The target is a GRAM domain-containing protein from Gordonia, and the binder is a nanobody, numbered sequentially along its chain.

Target sequence: MSDDSPLATWQAARSMGKMAVPGELQLTRTHVIFEPKSKRAAGARFSVRLSFVAAVGTAPGTGKFFSGGKRERLCVTLGDGSEWLFVMGGLDDVTQRIRERLGGQR

Starting nanobody: EVQLVESGGGLVQPGGSLTLSCAASGFTFEDAQMAWYRQAPGKKRELVAGIDSLGFTDYMDSVKGRFTISRDNAKNSVYLQMNSLRAEDTAVYYCAAATADDIDPIYWGQGTLVTVSS

This is the structural model for those sequences.
Amino acid sequence: MSDDSPLATWQAARSMGKMAVPGELQLTRTHVIFEPKSKRAAGARFSVRLSFVAAVGTAPGTGKFFSGGKRERLCVTLGDGSEWLFVMGGLDDVTQRIRERLGGQR
Amino acid sequence: EVQLVESGGGLVQPGGSLTLSCAASGFTFEDAQMAWYRQAPGKKRELVAGIDSLGFTDYMDSVKGRFTISRDNAKNSVYLQMNSLRAEDTAVYYCAAATADDIDPIYWGQGTLVTVSS
């Protein structure tokens, strides 16, 4: 736990309803984590083991400015079929880096 | 308490320019998404321009190339530079914010009137 330092981090905003909550997406050896920037947005925190991630890809934007506008979003699909969505730049890089770790978790 | 205070509206001739300002307080400004909306008489309120906490901007089609949104996190302020103004830009302009401190509500300023007339 204490030694699971991020291998990579990205500025991101988690899509939550009509809003995009700013924070940091983190890739560790074992987890994908989203840490909201504000303590008041702690309910937007997301942490999942890489072994429970079924796929990573993209989803279209919402078209609503306050929820990220037209920007494509990172889509993390979990083993139960749930989808977690993040507005961010560098989608090819984050997708590739996560997929590399998924292959290593087999 | 969240406060958004617009200024800079007024009467301007077609082809003229104005700069709108919005001074913000009561929330963590650098983490917030900021936008300008406008409402002309008898019309629905519409997005003019927005800027998120990462600096990404979006504009309605009719203002692209004429209007520029910007923010100054040190001054807790967002700006709308309006150039090449047209009569159809006449409206009350509102500053709006979505803060990371409070996920659901969108906060609105009182509005500032822009009139573009000969």
């Amino acid at each position: 736990m204490s030694d699971d330092s991020p291998l990579a981090t990205w500025q991101a905003a988690r899509s939550m309803g009509k809003m995009a909550v700013p924070g940091e997406l983190q890739l560790t050896r074992t987890h994908v984590i989203f840490e909201p920037k504000s303590k008041r947005a702690a309910g937007a925190r997301f942490s999942v083991r890489l072994s429970f991630v079924a796929a990573v890809g993209t989803a279209p934007g919402t078209g609503k400015f306050f929820s990220g506008g037209k920007r494509e979003r990172l889509c993390v699909t979990l083993g139960d079929g749930s989808e977690w969505l993040f507005v961010m730049g560098g989608l090819d890089d984050v997708t590739q880096r996560i997929r590399e770790r998924l292959g290593g978790q087999r | 308490e969240v406060q958004l205070v617009e200024s800079g509206g007024g009467l301007v001739q077609p082809g003229g320019s104005l700069t709108l300002s919005c001074a913000a307080s009561g929330f963590t400004f650098e983490d917030a998404q900021m936008a300008w909306y406008r409402q002309a008489p008898g019309k629905k309120r519409e997005l003019v321009a927005g800027i998120d906490s990462l600096g990404f901007t979006d504009y309605m089609d009719s203002v692209k190339g004429r209007f520029t949104i910007s923010r100054d996190n040190a001054k807790n302020s967002v700006y709308l530079q309006m150039n090449s103004l047209r009569a159809e830009d006449t409206a009350v302009y509102y500053c709006a914010a979505a803060t990371a401190d409070d996920i659901d509500p969108i906060y609105w300023g009182q509005g500032t009137l822009v009139t573009v007339s000969s």

The site includes the target's helical F65 and F66, a strand surface around Q11, A12 and M19 to P22, and basic loop residues such as K37, R40 and R71. All structures here are modelled, so read every effect on binding as a prediction, not a measurement. Each variant is made from and compared with the reference, the best design so far.

Problem: After the A96W edit, does predicted binding go down?

Solution: Yes, it goes down. A96 in CDR3 rests against target F66, whereas the tryptophan variant has no reliable modelled pose. The indole probably needs more room than this position offers.

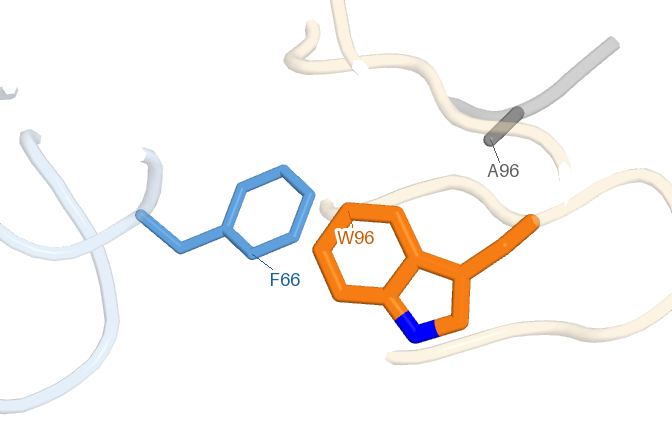
A96W beside target F66, with the old side chain gray, the new one orange and the target's residues blue. The close-ups each come from a single predicted structure, whose polar contacts are dashed; some don't hold up in repeat predictions, and the text doesn't count them.

Problem: Does predicted binding get worse or better with D31R and I106L?

Solution: Worse, most likely. D31 in CDR1 forms a salt bridge with target K37, and I106 in CDR3 lies against target F66. The variant cannot be placed with confidence. Arginine may repel the lysine, or leucine may fit the ring poorly, but their effects cannot be separated.

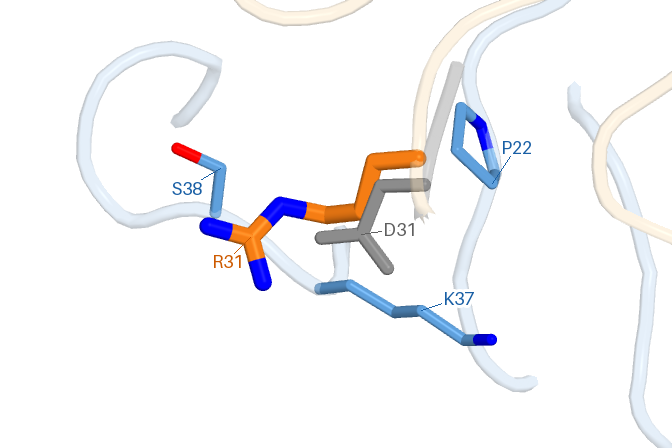
D31R with target P22, K37 and S38.

Problem: Are D52I and A97V predicted to hold the target more firmly than the reference does?

Solution: No, about as firmly, so neither is kept. In CDR2, D52I trades a salt bridge with target R71 for nonpolar contact with target F65. Binder F56 gains contact with target M88, and binder T57 a backbone hydrogen bond to R71, which may offset the loss. CDR3 residue 97 only grazes target F66 either way.

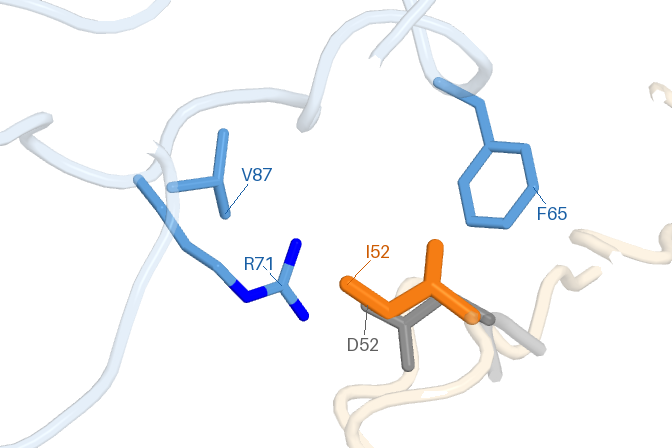
D52I with target F65, R71 and V87.

Problem: How do A35L and S53Y alter recognition of the target?

Solution: Predicted recognition worsens. A35 in CDR1 nestles against target F65 and F66, while S53 in CDR2 just brushes target P22. With both enlarged, no dependable pose emerges. Crowding is plausible, though this pair alone cannot show where.

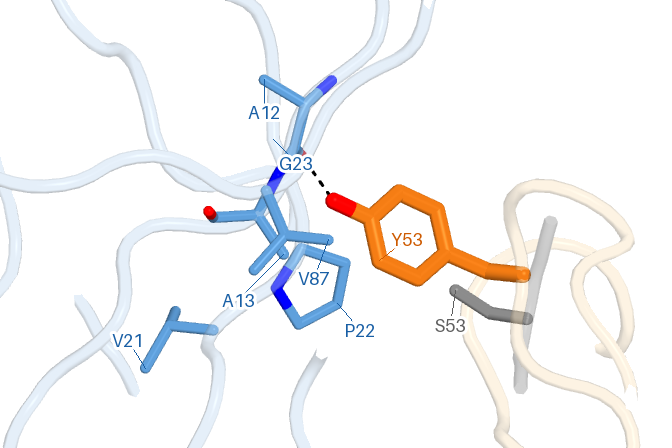
S53Y with target A12, A13, P22 and neighbours.

Problem: After A100Y and I106N, does predicted binding drop?

Solution: Yes, it drops. In CDR3, A100 contacts target P22 and I106 contacts target F66, but the variant's placement is uncertain. Tyrosine may be too bulky, or polar asparagine may be a poor partner for the phenyl ring.

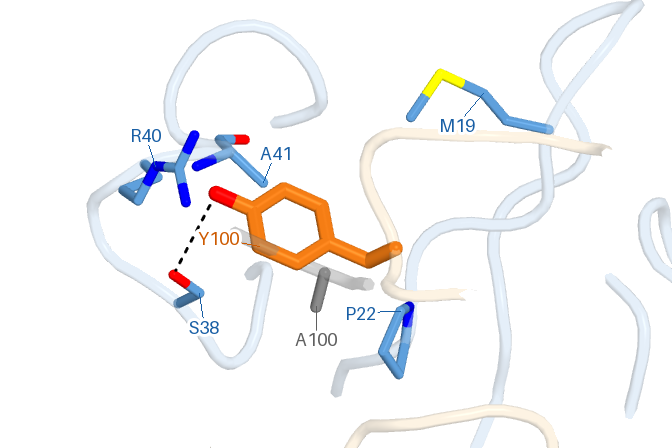
A100Y with target P22, S38, R40 and neighbours.

Problem: Is binding expected to be worse or better with S53W?

Solution: Better, most likely. Where serine hardly reaches target P22, tryptophan extends from CDR2 to lie against both A13 and P22. Its broad ring probably covers nonpolar surface that serine leaves open. S53W joins the reference.

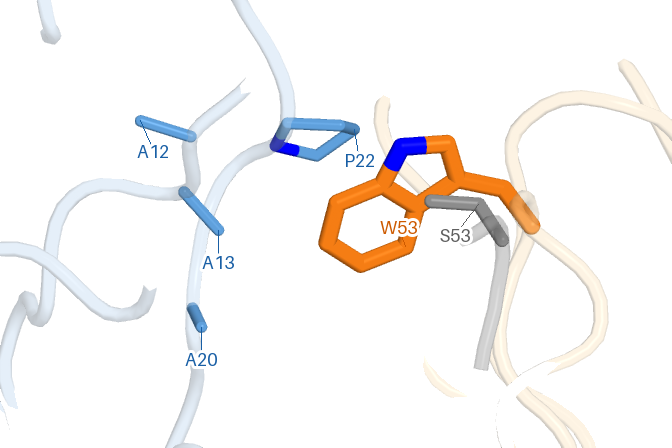
S53W with target A12, A13, A20 and P22.

Problem: Does A97V alone leave the target bound more firmly?

Solution: No, the predicted hold is about as firm, and the edit is dropped. Both side chains at this CDR3 position merely skim target F66, so the added carbons seem to offer little. Binder D101 stops packing against target R40, at no evident cost.

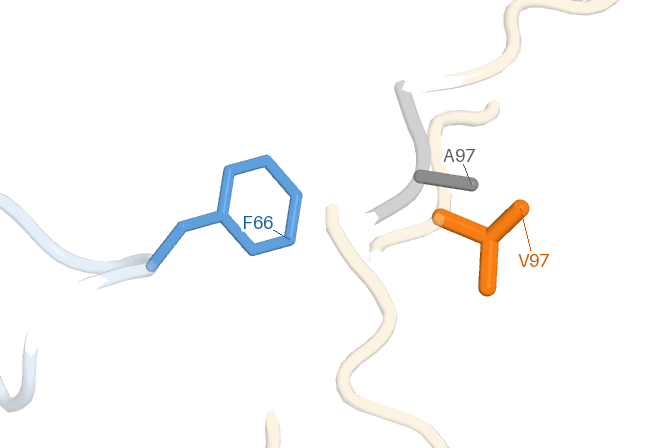
A97V with target F66.

Problem: What does G50F do to recognition of the target?

Solution: Predicted recognition worsens greatly. G50 in CDR2 lightly touches target F65, and the phenylalanine variant finds no convincing pose. Glycine probably leaves space for the target's ring that a large side chain would take away.

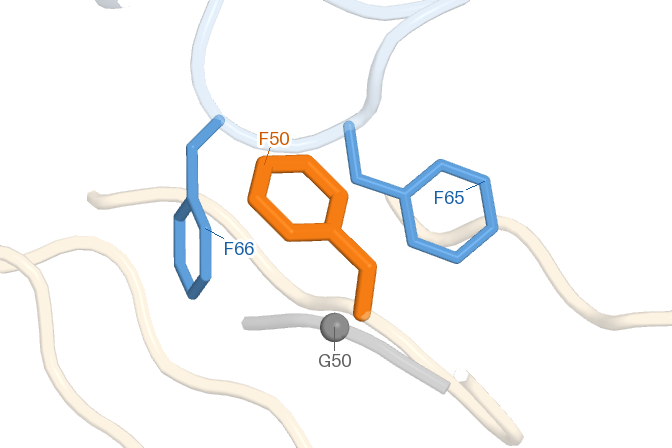
G50F with target F65 and F66.

Problem: Does predicted binding go down after F56G?

Solution: No, it stays roughly level. F56 in CDR2 leans on target R71, whereas glycine makes no lasting contact. Aromatic rings often pair well with arginine, but this pairing appears dispensable. The reference keeps F56.

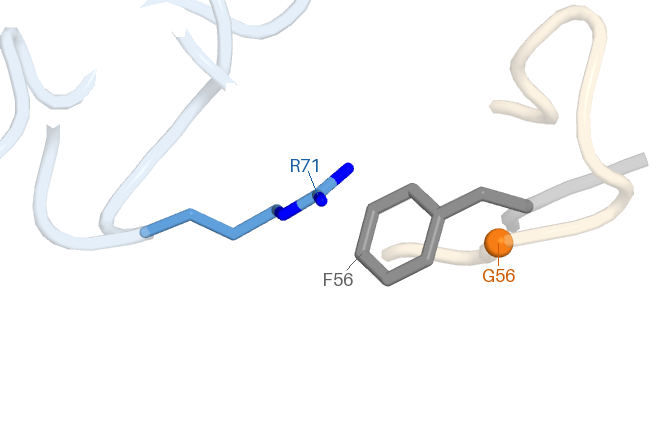
F56G with target R71.

Problem: Does W53I make predicted binding worse or better?

Solution: Worse, most likely. W53 in CDR2 covers target A13 and P22, and with isoleucine the complex is no longer modelled reliably. Hydrophobicity alone seems insufficient without the reach and flat face of the indole.

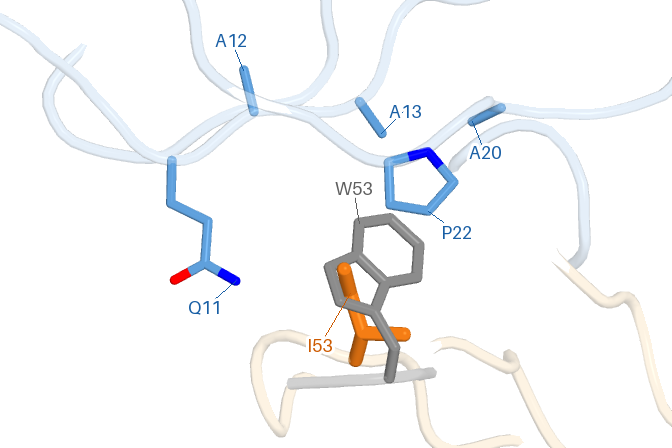
W53I with target Q11, A12, A13, A20 and P22.

Problem: Is A35L alone expected to hold the target more firmly?

Solution: No, far less firmly. Alanine's methyl group in CDR1 fits against target F65 and F66, while leucine yields no trustworthy pose. The space probably suits only a small side chain, which could also explain the earlier result with S53Y.

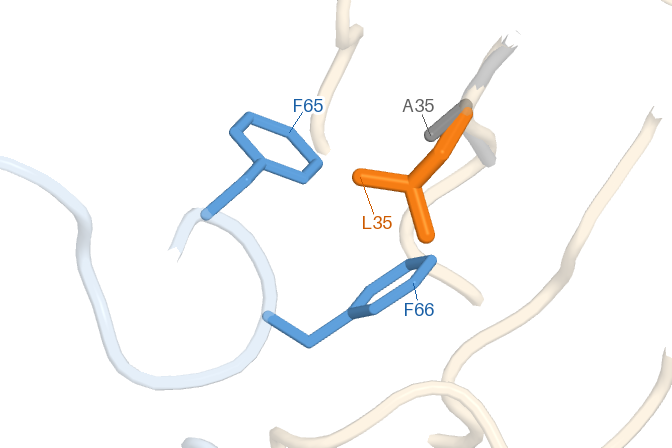
A35L laid onto the reference's pose, with target F65 and F66.

Problem: How do G50R and A98L change recognition?

Solution: Predicted recognition worsens greatly. G50 in CDR2 borders target F65, and A98 in CDR3 contacts target M19 and F66. The variant has no well-defined placement. Both edits add bulk near the target's rings, and arginine adds charge, so either could be responsible.

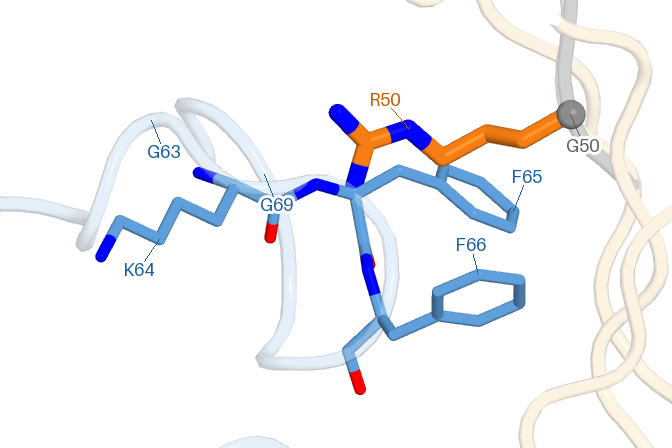
G50R laid onto the reference's pose, with target K64, F65, F66 and neighbours.

Problem: After D31Y and P105T, does predicted binding fall?

Solution: No, it rises greatly, and both edits enter the reference. In CDR1, Y31 gives up the salt bridge but still lies against target K37, perhaps along its hydrocarbon stem. CDR3 residue 105 only grazes target M19 before and after, while binder I103 gains contact with target A41. Removing proline may let the loop settle differently, but neither edit can be credited alone.

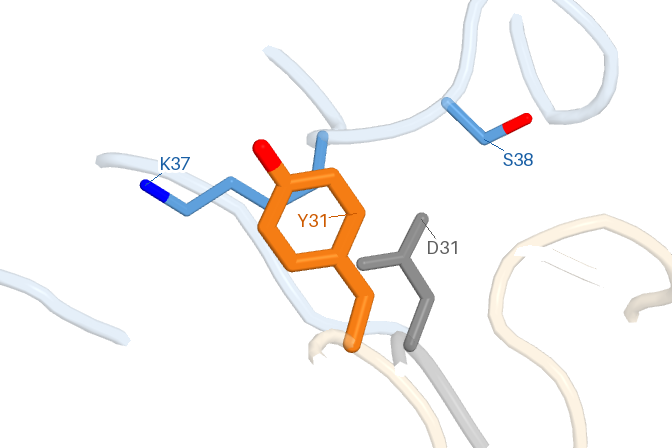
D31Y with target K37 and S38.

Problem: Is predicted binding worse or better with I51E and T57I?

Solution: Better, most likely, and both CDR2 edits are carried forward. Before and after, residue 51 scarcely meets target F65 and residue 57 has no persistent target contact. The contacts do not explain the gain.

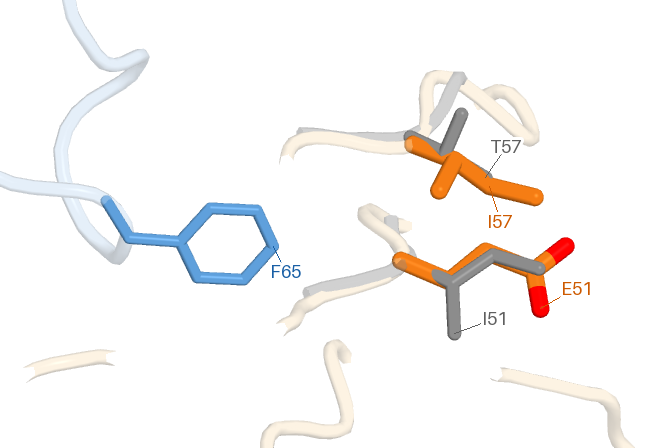
I51E and T57I with target F65.

Problem: Do A35I and D102Y give a firmer predicted hold than the reference?

Solution: No, a far weaker one. I35 in CDR1 still meets target F65 and F66, but binder A96 loses its contact with F66. In CDR3, D102 skims target M19 and V21, whereas Y102 hydrogen-bonds to target R40. Given A35L, crowding at position 35 is the likelier cause, though it is not isolated here.

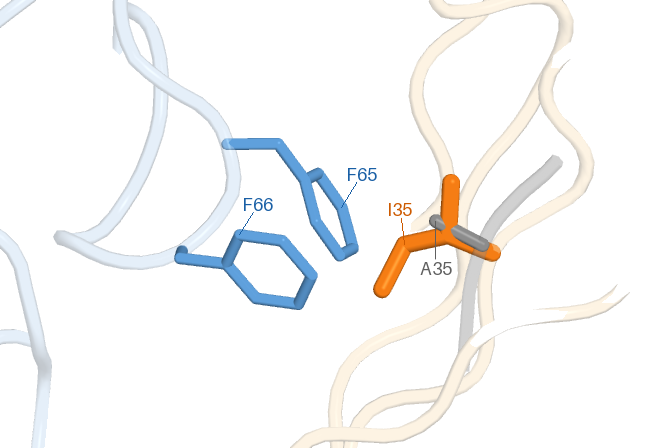
A35I with target F65 and F66.

Problem: How does F56E affect recognition?

Solution: Predicted recognition is essentially unchanged, so F56 stays. Despite its complementary charge, glutamate only brushes target R71, against which the CDR2 phenylalanine rests. Binder W53 exchanges contacts with target Q11 and K37 for A20 and V87. As with glycine, position 56 appears tolerant.

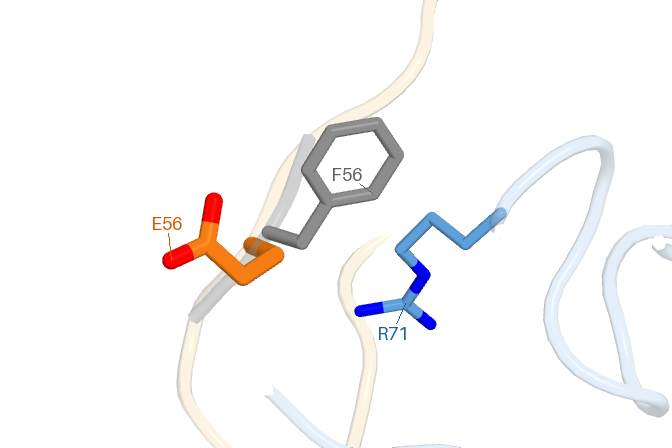
F56E with target R71.

Problem: Does predicted binding decline after D102L?

Solution: Yes, it declines. D102 in CDR3 lightly touches target M19 and V21, and leucine grazes only M19. Such marginal contacts do not explain the loss, though aspartate may better suit the loop's shape or exposure to water.

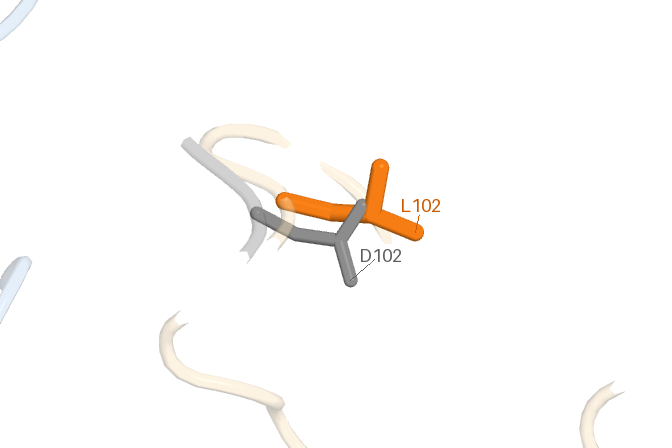
D102L, with no target residue close enough to draw.

Problem: Do E51S and W53L make predicted binding worse or better?

Solution: Worse, most likely. In CDR2, W53 by now spans target Q11, A12, A13, P22 and K37, while leucine keeps only P22. Residue 51 stays marginal to target F65. Binder A100, D101 and I103 lose their respective interactions with target P22, S38 and V21, while binder Y31, L54 and I103 gain others with target S38, A12 and K18. Losing the indole probably matters most, judging by W53I, but E51S may contribute.

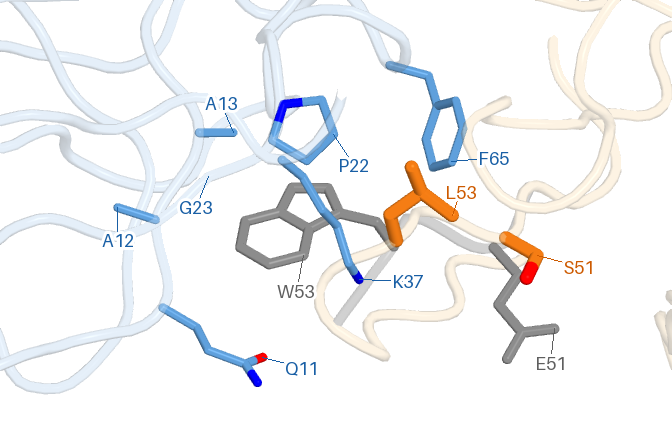
W53L and E51S with target Q11, A13, P22, K37, F65 and neighbours.

Problem: Is A98G predicted to leave the target bound more firmly?

Solution: Yes, more firmly, and the edit is kept. A98 in CDR3 presses on target M19 and F66, which glycine hardly touches. Binder Q33, L54 and F56 gain contacts with target F65, A12 and M88 respectively, although binder D52 loses its salt bridge with target R71. Removing the methyl group may let the surrounding surfaces settle closer.

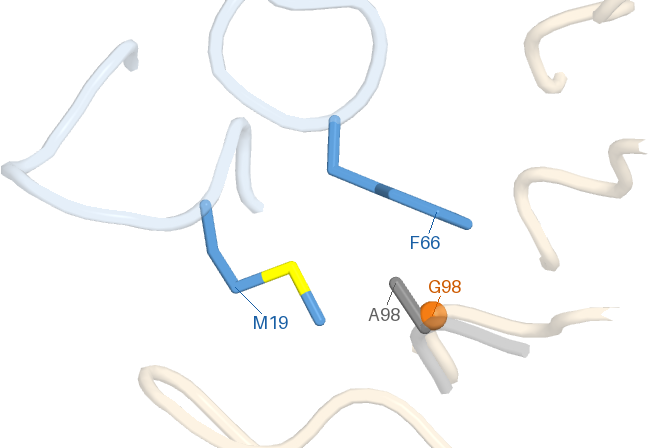
A98G with target M19 and F66.

The best design carries D31Y, I51E, S53W, T57I, A98G and P105T. It is predicted to bind far better than the starting nanobody, with a confidently modelled interface.

Final sequence: EVQLVESGGGLVQPGGSLTLSCAASGFTFEYAQMAWYRQAPGKKRELVAGEDWLGFIDYMDSVKGRFTISRDNAKNSVYLQMNSLRAEDTAVYYCAAGTADDIDTIYWGQGTLVTVSS

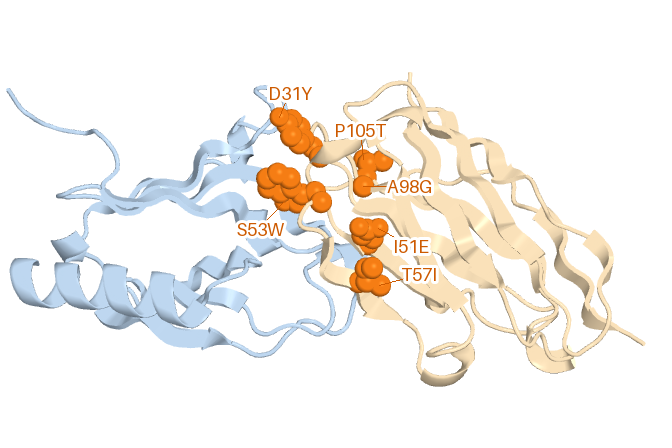
The final complex, with the target pale blue, the binder pale orange and side chains that differ from the start as orange spheres.

The predictions favor a binder that makes room for target F65 and F66. That means small residues at binder positions 35, 50, 96 and 98, bordered by the larger Y37, L47 and I106, with binder Q33 hydrogen-bonding to the backbone of target A20 and F66. They favor a broad ring at binder position 53, where tryptophan covers the target surface around Q11, A12 and P22.

Around this core, binder Y31 lies against target K37, binder D101 hydrogen-bonds to target S38, and binder D58 forms a salt bridge with target R71. Y31 with T105, and E51 with I57, are supported only as pairs, while binder F56 and the D52 salt bridge appear replaceable. The predictions argue against adding bulk beside the target's F65 and F66, exchanging binder W53 for an aliphatic side chain, or replacing binder D102 with leucine.